The target is shikimate kinase from Bacillota. All structures and binding effects described here are predicted by computation, not measured.

Target sequence: MLYIFMGQSCTGKSTVANKLKELIDVEVFAGKDYLRLAKNENEAWRLFYDKLSNAALNKDSSKEIVIYLITEKKQFNKISSIEDSYKVKFTASLDTIKSRFAQRMHGKLPQPVEKMLEKQYEEWENIKGDMNVDTTENNDIEKIARLILDV

Starting binder: NYKKYFKIVFIIMEILYAMEEGGGGGGSEEFIFELKKMLRLLKEMLAEIRAEADDDDDEDDAEDRDMLADLLYQAIDWAEELIEKFRRRQ

The binder is a 90-residue miniprotein. Its first and third helices lie against a largely nonpolar target patch that includes Phe101, Met105, Pro112, Val113 and Met116. Acidic binder residues pair with the target's Arg36, Lys74 and Arg104, and the second helix touches target Leu35.

## Step 1: Lys3Asn and Asp70Tyr

Binder Lys3 hydrogen-bonds to target His106, while binder Asp70 touches target Thr71 and hydrogen-bonds to Gln120, near the like-charged Glu72. Together, the changes produce predicted binding equivalent to the starting design's, and neither is kept. The pose shifts: Asn3 grazes target Met105, and Tyr70 packs on target Met116 and hydrogen-bonds to Glu123 and the Gln120 backbone. Gains and losses may cancel.

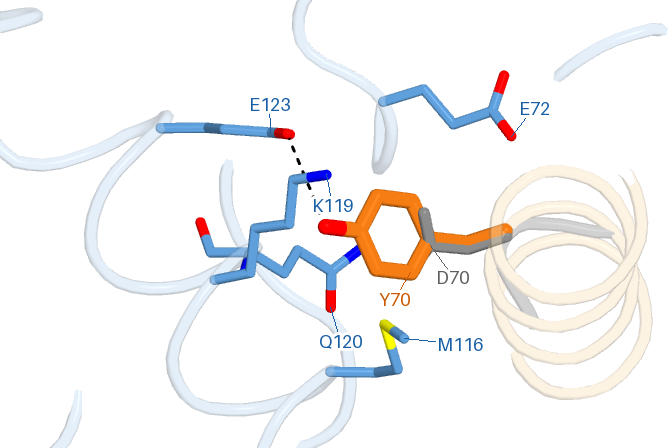
Asp70Tyr near target Met116, Gln120 and Glu123, with the old side chain (gray) overlaid on the new pose, the new one orange and target residues blue. Here and below, any dashes link polar atoms that lie close in one sampled model; the text goes by what most predictions agree on, which may be fewer bonds.

## Step 2: Tyr17Gln

Binder Tyr17 rests against target Gln111 and Pro112. In the Tyr17Gln variant, the modelled interaction is strengthened, making this the best design so far. Glutamine keeps the proline contact and adds a hydrogen bond to Gln111, so an amide seems to suit this partly polar spot.

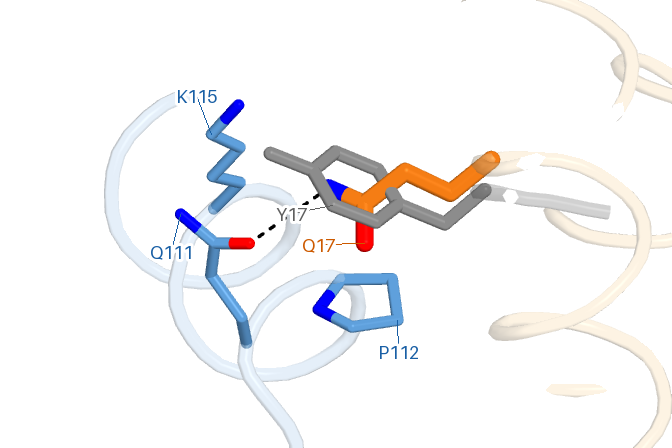
Tyr17Gln with target Gln111, Pro112 and Lys115.

## Step 3: Asp54Tyr

Asp54, in a binder loop, forms a salt bridge with target Arg36. Asp54Tyr leaves the complex's predicted stability about unchanged and is set aside. Tyrosine only brushes target Lys21 and Val28, suggesting that the lost bridge contributes little.

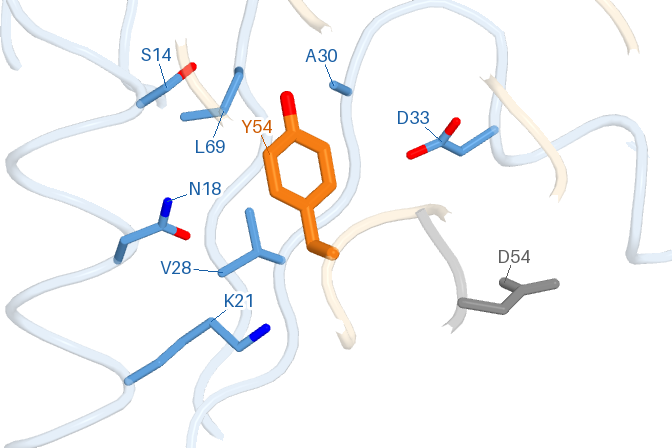
Asp54Tyr near target Lys21 and Val28, with the old binder overlaid on the new pose.

## Step 4: Phe6Ile

In the best design so far, binder Phe6 makes only glancing contact with target Phe101 and Met105. The Phe6Ile variant is expected to bind better and is carried forward. Isoleucine packs on Met105, and binder Lys3 now reaches both that methionine and the target's Arg104 backbone. The smaller side chain may let the helix settle more snugly.

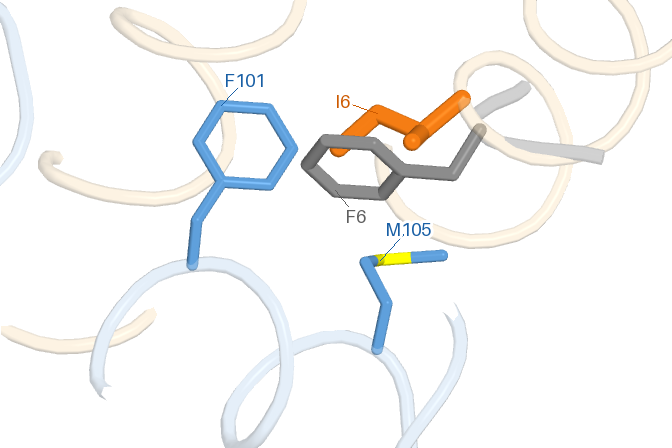
Phe6Ile with target Phe101 and Met105.

## Step 5: Glu59Asp

Binder Glu59 touches and hydrogen-bonds to target Thr15. With Glu59Asp, the binder is predicted to hold the target about as strongly, and glutamate stays. The shorter acid keeps the contact without the hydrogen bond, which therefore appears dispensable.

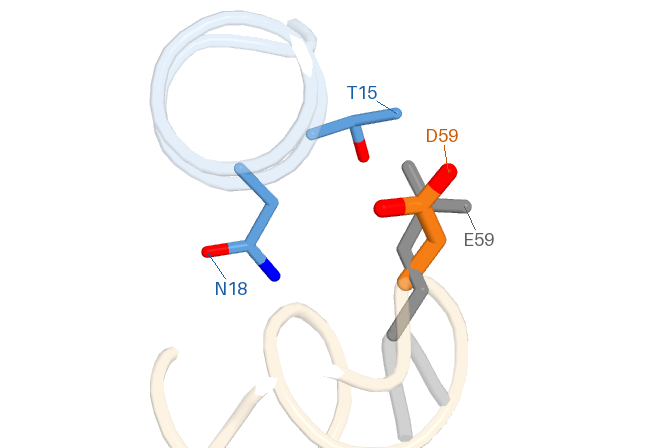
Glu59Asp with target Thr15 and Asn18.

## Step 6: Trp78Val

Binder Trp78 packs against target Pro112. With Trp78Val, computed binding deteriorates relative to the best design so far, and the change is dropped. Valine makes no lasting target contact, and binder Asp70 loses its hydrogen bond to target Gln120. Aromatic rings stack well on proline, and valine is probably too short to substitute.

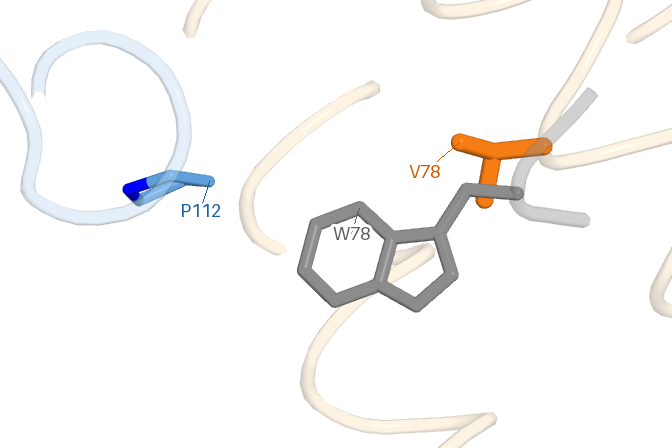
Trp78Val with target Pro112.

## Step 7: Phe10Leu

Binder Phe10 sits among target Phe101, Met105, Lys108, Pro110 and Val113. Phe10Leu produces looser predicted binding and is not kept. Leucine no longer reaches Lys108 or Val113, so filling this site seems to take the ring's breadth as well as its nonpolar character.

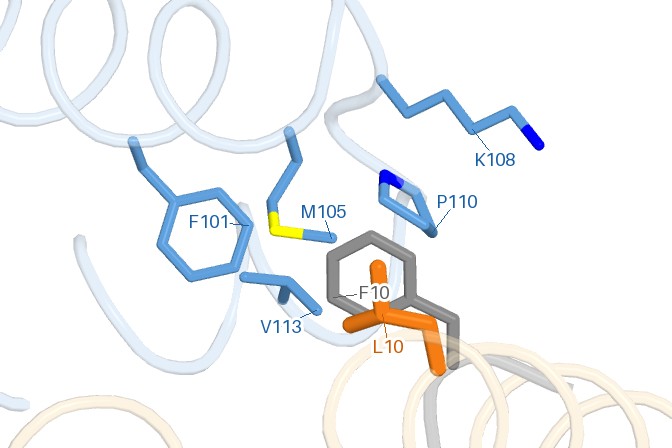
Phe10Leu with target Phe101, Met105, Lys108, Pro110 and Val113.

## Step 8: Lys3Trp

Binder Lys3 lies along target Met105 and hydrogen-bonds to the Arg104 backbone, despite their like charges. In the Lys3Trp variant, the modelled interaction is greatly weakened, so lysine remains. Tryptophan packs on target Met105 and His106, but the hydrogen bond goes, and binder Lys7, Phe10 and Glu63 lose contacts. Since asparagine is tolerated in the paired change of step 1, bulk is a likelier cause than lost charge.

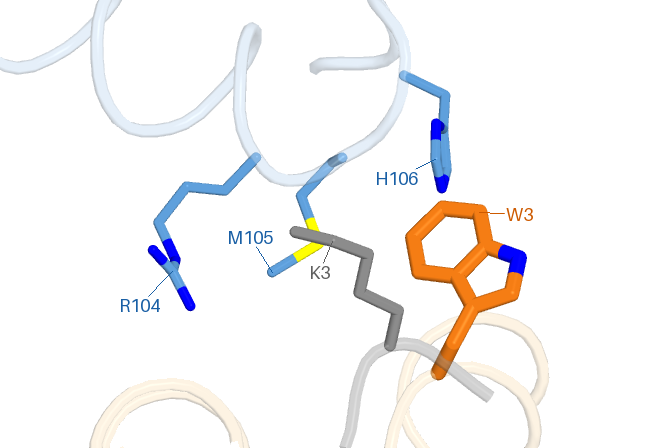
Lys3Trp with target Arg104, Met105 and His106.

## Step 9: Tyr73Ala

Binder Tyr73 leans on target Lys32 and Glu72. Tyr73Ala leaves the computed stability of the complex much the same and is not adopted. Alanine scarcely reaches Glu72, implying that the ring's contacts add little in this design.

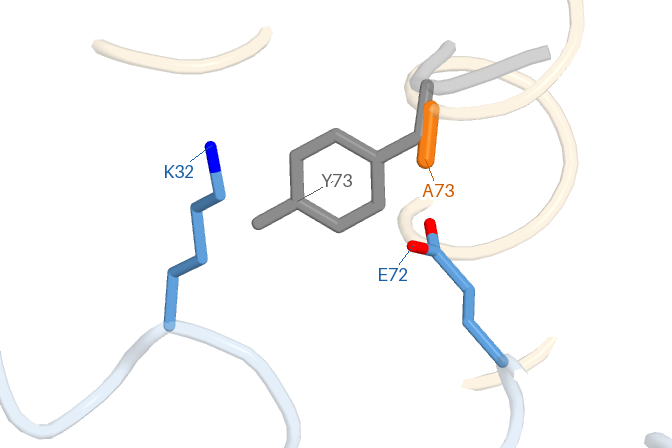
Tyr73Ala with target Lys32 and Glu72.

## Step 10: Gln74Leu

Binder Gln74 hydrogen-bonds to target Glu72 and packs on Met116. The Gln74Leu variant is expected to bind far worse and is discarded. Leucine retains the methionine contact but cannot hydrogen-bond, and the links from binder Asp70 to target Gln120 and binder Asp77 to target Lys74 also disappear. The amide may support this whole polar network.

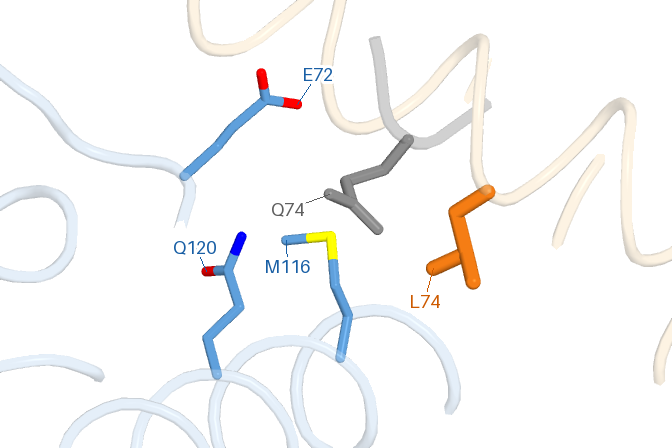
Gln74Leu with target Glu72, Met116 and Gln120.

## Step 11: Glu14Asp and Leu71Ile

Binder Glu14 lies over target Pro110 and Pro112, and binder Leu71 nestles against target Phe101, Val113 and Met116. With both changes, the binder is predicted to hold the target much less strongly, and neither is retained. Asp14 hardly reaches the prolines, and Ile71 loses Val113. Shorter reach, altered branching or both could be responsible.

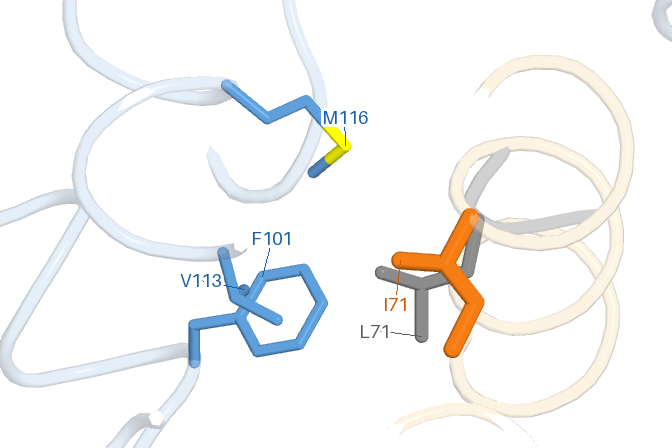
Leu71Ile with target Phe101, Val113 and Met116.

## Step 12: Leu71Lys

Here binder Leu71 alone changes, at its nonpolar site against target Phe101, Val113 and Met116. With Leu71Lys, computed binding deteriorates sharply, and leucine stays. The variant cannot be placed reliably on the target, so its contacts are unknown. Burying a charge among these side chains is plausibly costly.

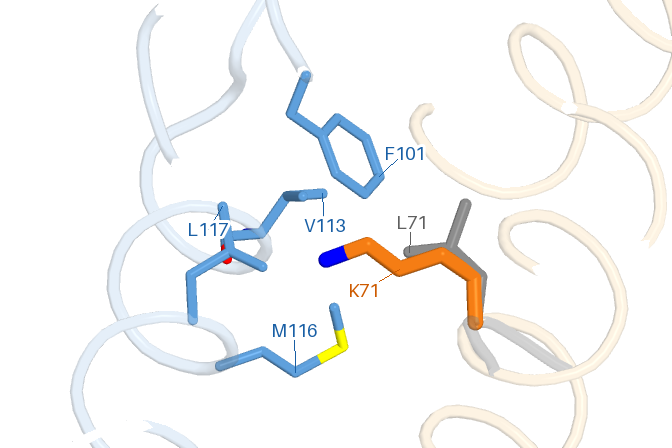
Leu71Lys overlaid on the earlier design's pose, with target Phe101, Val113, Met116 and Leu117.

## Step 13: Asp77Leu

Binder Asp77 forms a salt bridge with target Lys74. Compared with the best design so far, Asp77Leu produces looser predicted binding and is dropped. Leucine merely skims the lysine, and a bridge from binder Arg65 to target Asp33 is also lost. Charge pairing seems more useful here than nonpolar surface.

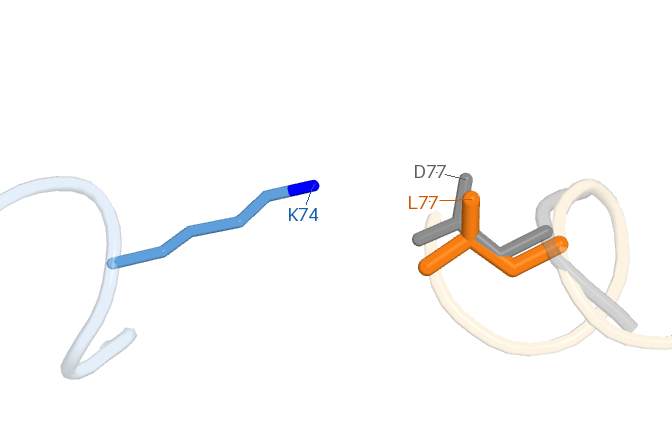
Asp77Leu with target Lys74.

## Step 14: Lys7Pro

Binder Lys7 packs on target Met105. In the Lys7Pro variant, the modelled interaction is weakened, and the change is not kept. Proline has no persistent target contact, and binder Lys3 loses its hold on target Arg104 and Met105. Lacking a backbone amide hydrogen, proline may distort this end of the helix.

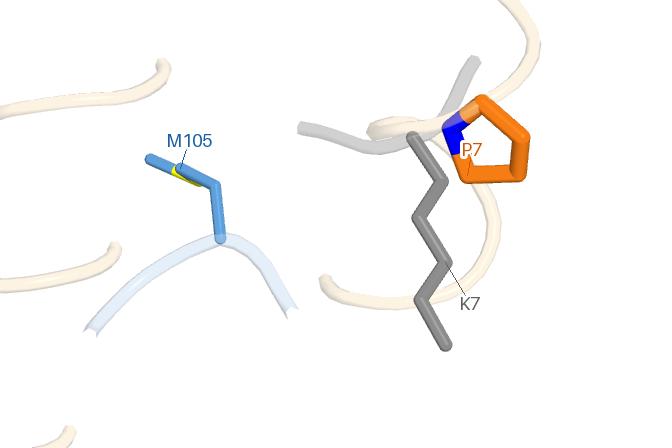
Lys7Pro with target Met105.

## Step 15: Arg50Tyr and Tyr73Phe

Binder Arg50 touches target Leu35, and binder Tyr73 rests on target Lys32 and Glu72. The two changes are predicted to stabilize the complex, and both are carried forward. Tyr50 packs along target Gly31, Lys32 and Asp33 and hydrogen-bonds to the Lys32 backbone, while Phe73 keeps the old ring's contacts. Binder Asp66 trades a bond to target Ser14 for links to Lys13 and Thr71. The contacts of Tyr50 are a plausible source of the gain, but neither change is tested alone.

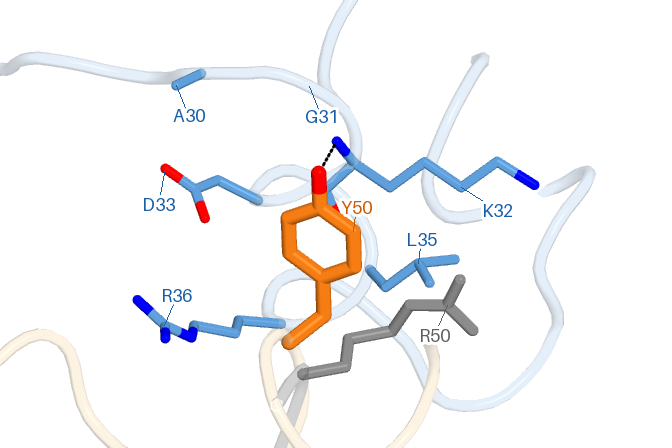
Arg50Tyr with target Gly31, Lys32, Asp33 and Leu35.

## Step 16: Met67Ser

Binder Met67 spans target Cys10, Phe101, Arg104 and Met105. The Met67Ser variant is expected to bind far worse than the best design so far and is discarded. Serine touches Phe101 and hydrogen-bonds to Arg104 but loses the other packing, and binder Lys3 loses its contacts too. One hydrogen bond apparently cannot replace a long nonpolar side chain here.

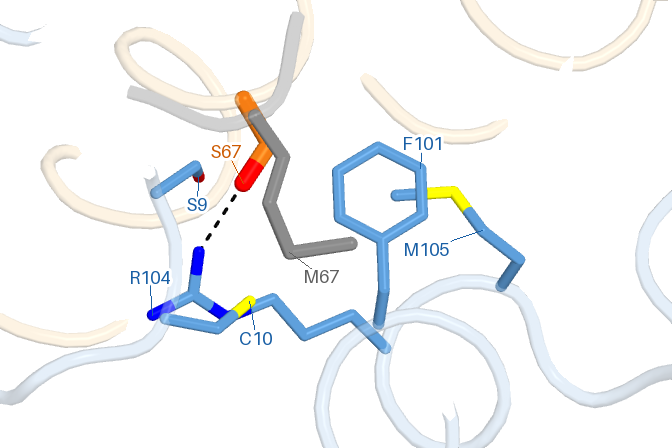
Met67Ser with target Cys10, Phe101, Arg104 and Met105.

## What the predictions favor

The best design overall comes from step 15 and carries Phe6Ile, Tyr17Gln, Arg50Tyr and Tyr73Phe. It has a confidently modelled interface and is predicted to bind far better than the starting design.

Final binder: NYKKYIKIVFIIMEILQAMEEGGGGGGSEEFIFELKKMLRLLKEMLAEIYAEADDDDDEDDAEDRDMLADLLFQAIDWAEELIEKFRRRQ

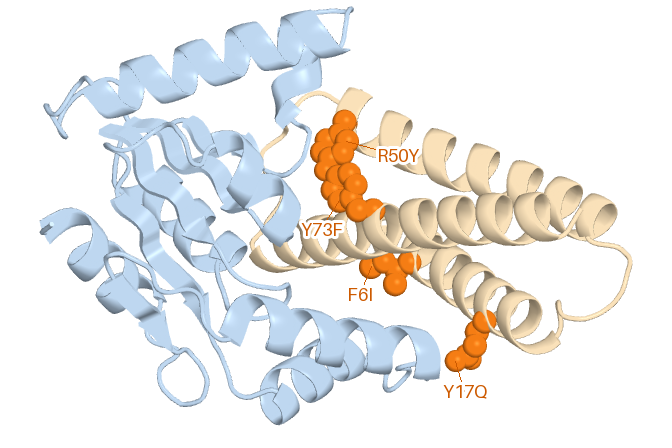
The final complex, with the target pale blue, the binder pale orange and the side chains that differ from the start as orange spheres.

The predictions favor close nonpolar packing on the target surface from Phe101 to Met116. On the binder, this means phenylalanine at 10, methionine at 67, leucine at 71, tryptophan at 78 and the more compact isoleucine at 6. Around that core, they favor glutamines at binder positions 17 and 74, near target Gln111 and Glu72, and aspartate at 77, facing target Lys74. Tyrosine at binder position 50 is favored together with phenylalanine at 73, while positions 54, 59 and 73 tolerate the substitutions tried.

The binder changes to avoid are smaller side chains at 10, 67 or 78, a charge at 71, Asp14 combined with Ile71, leucine at 74 or 77, tryptophan at 3 and proline at 7.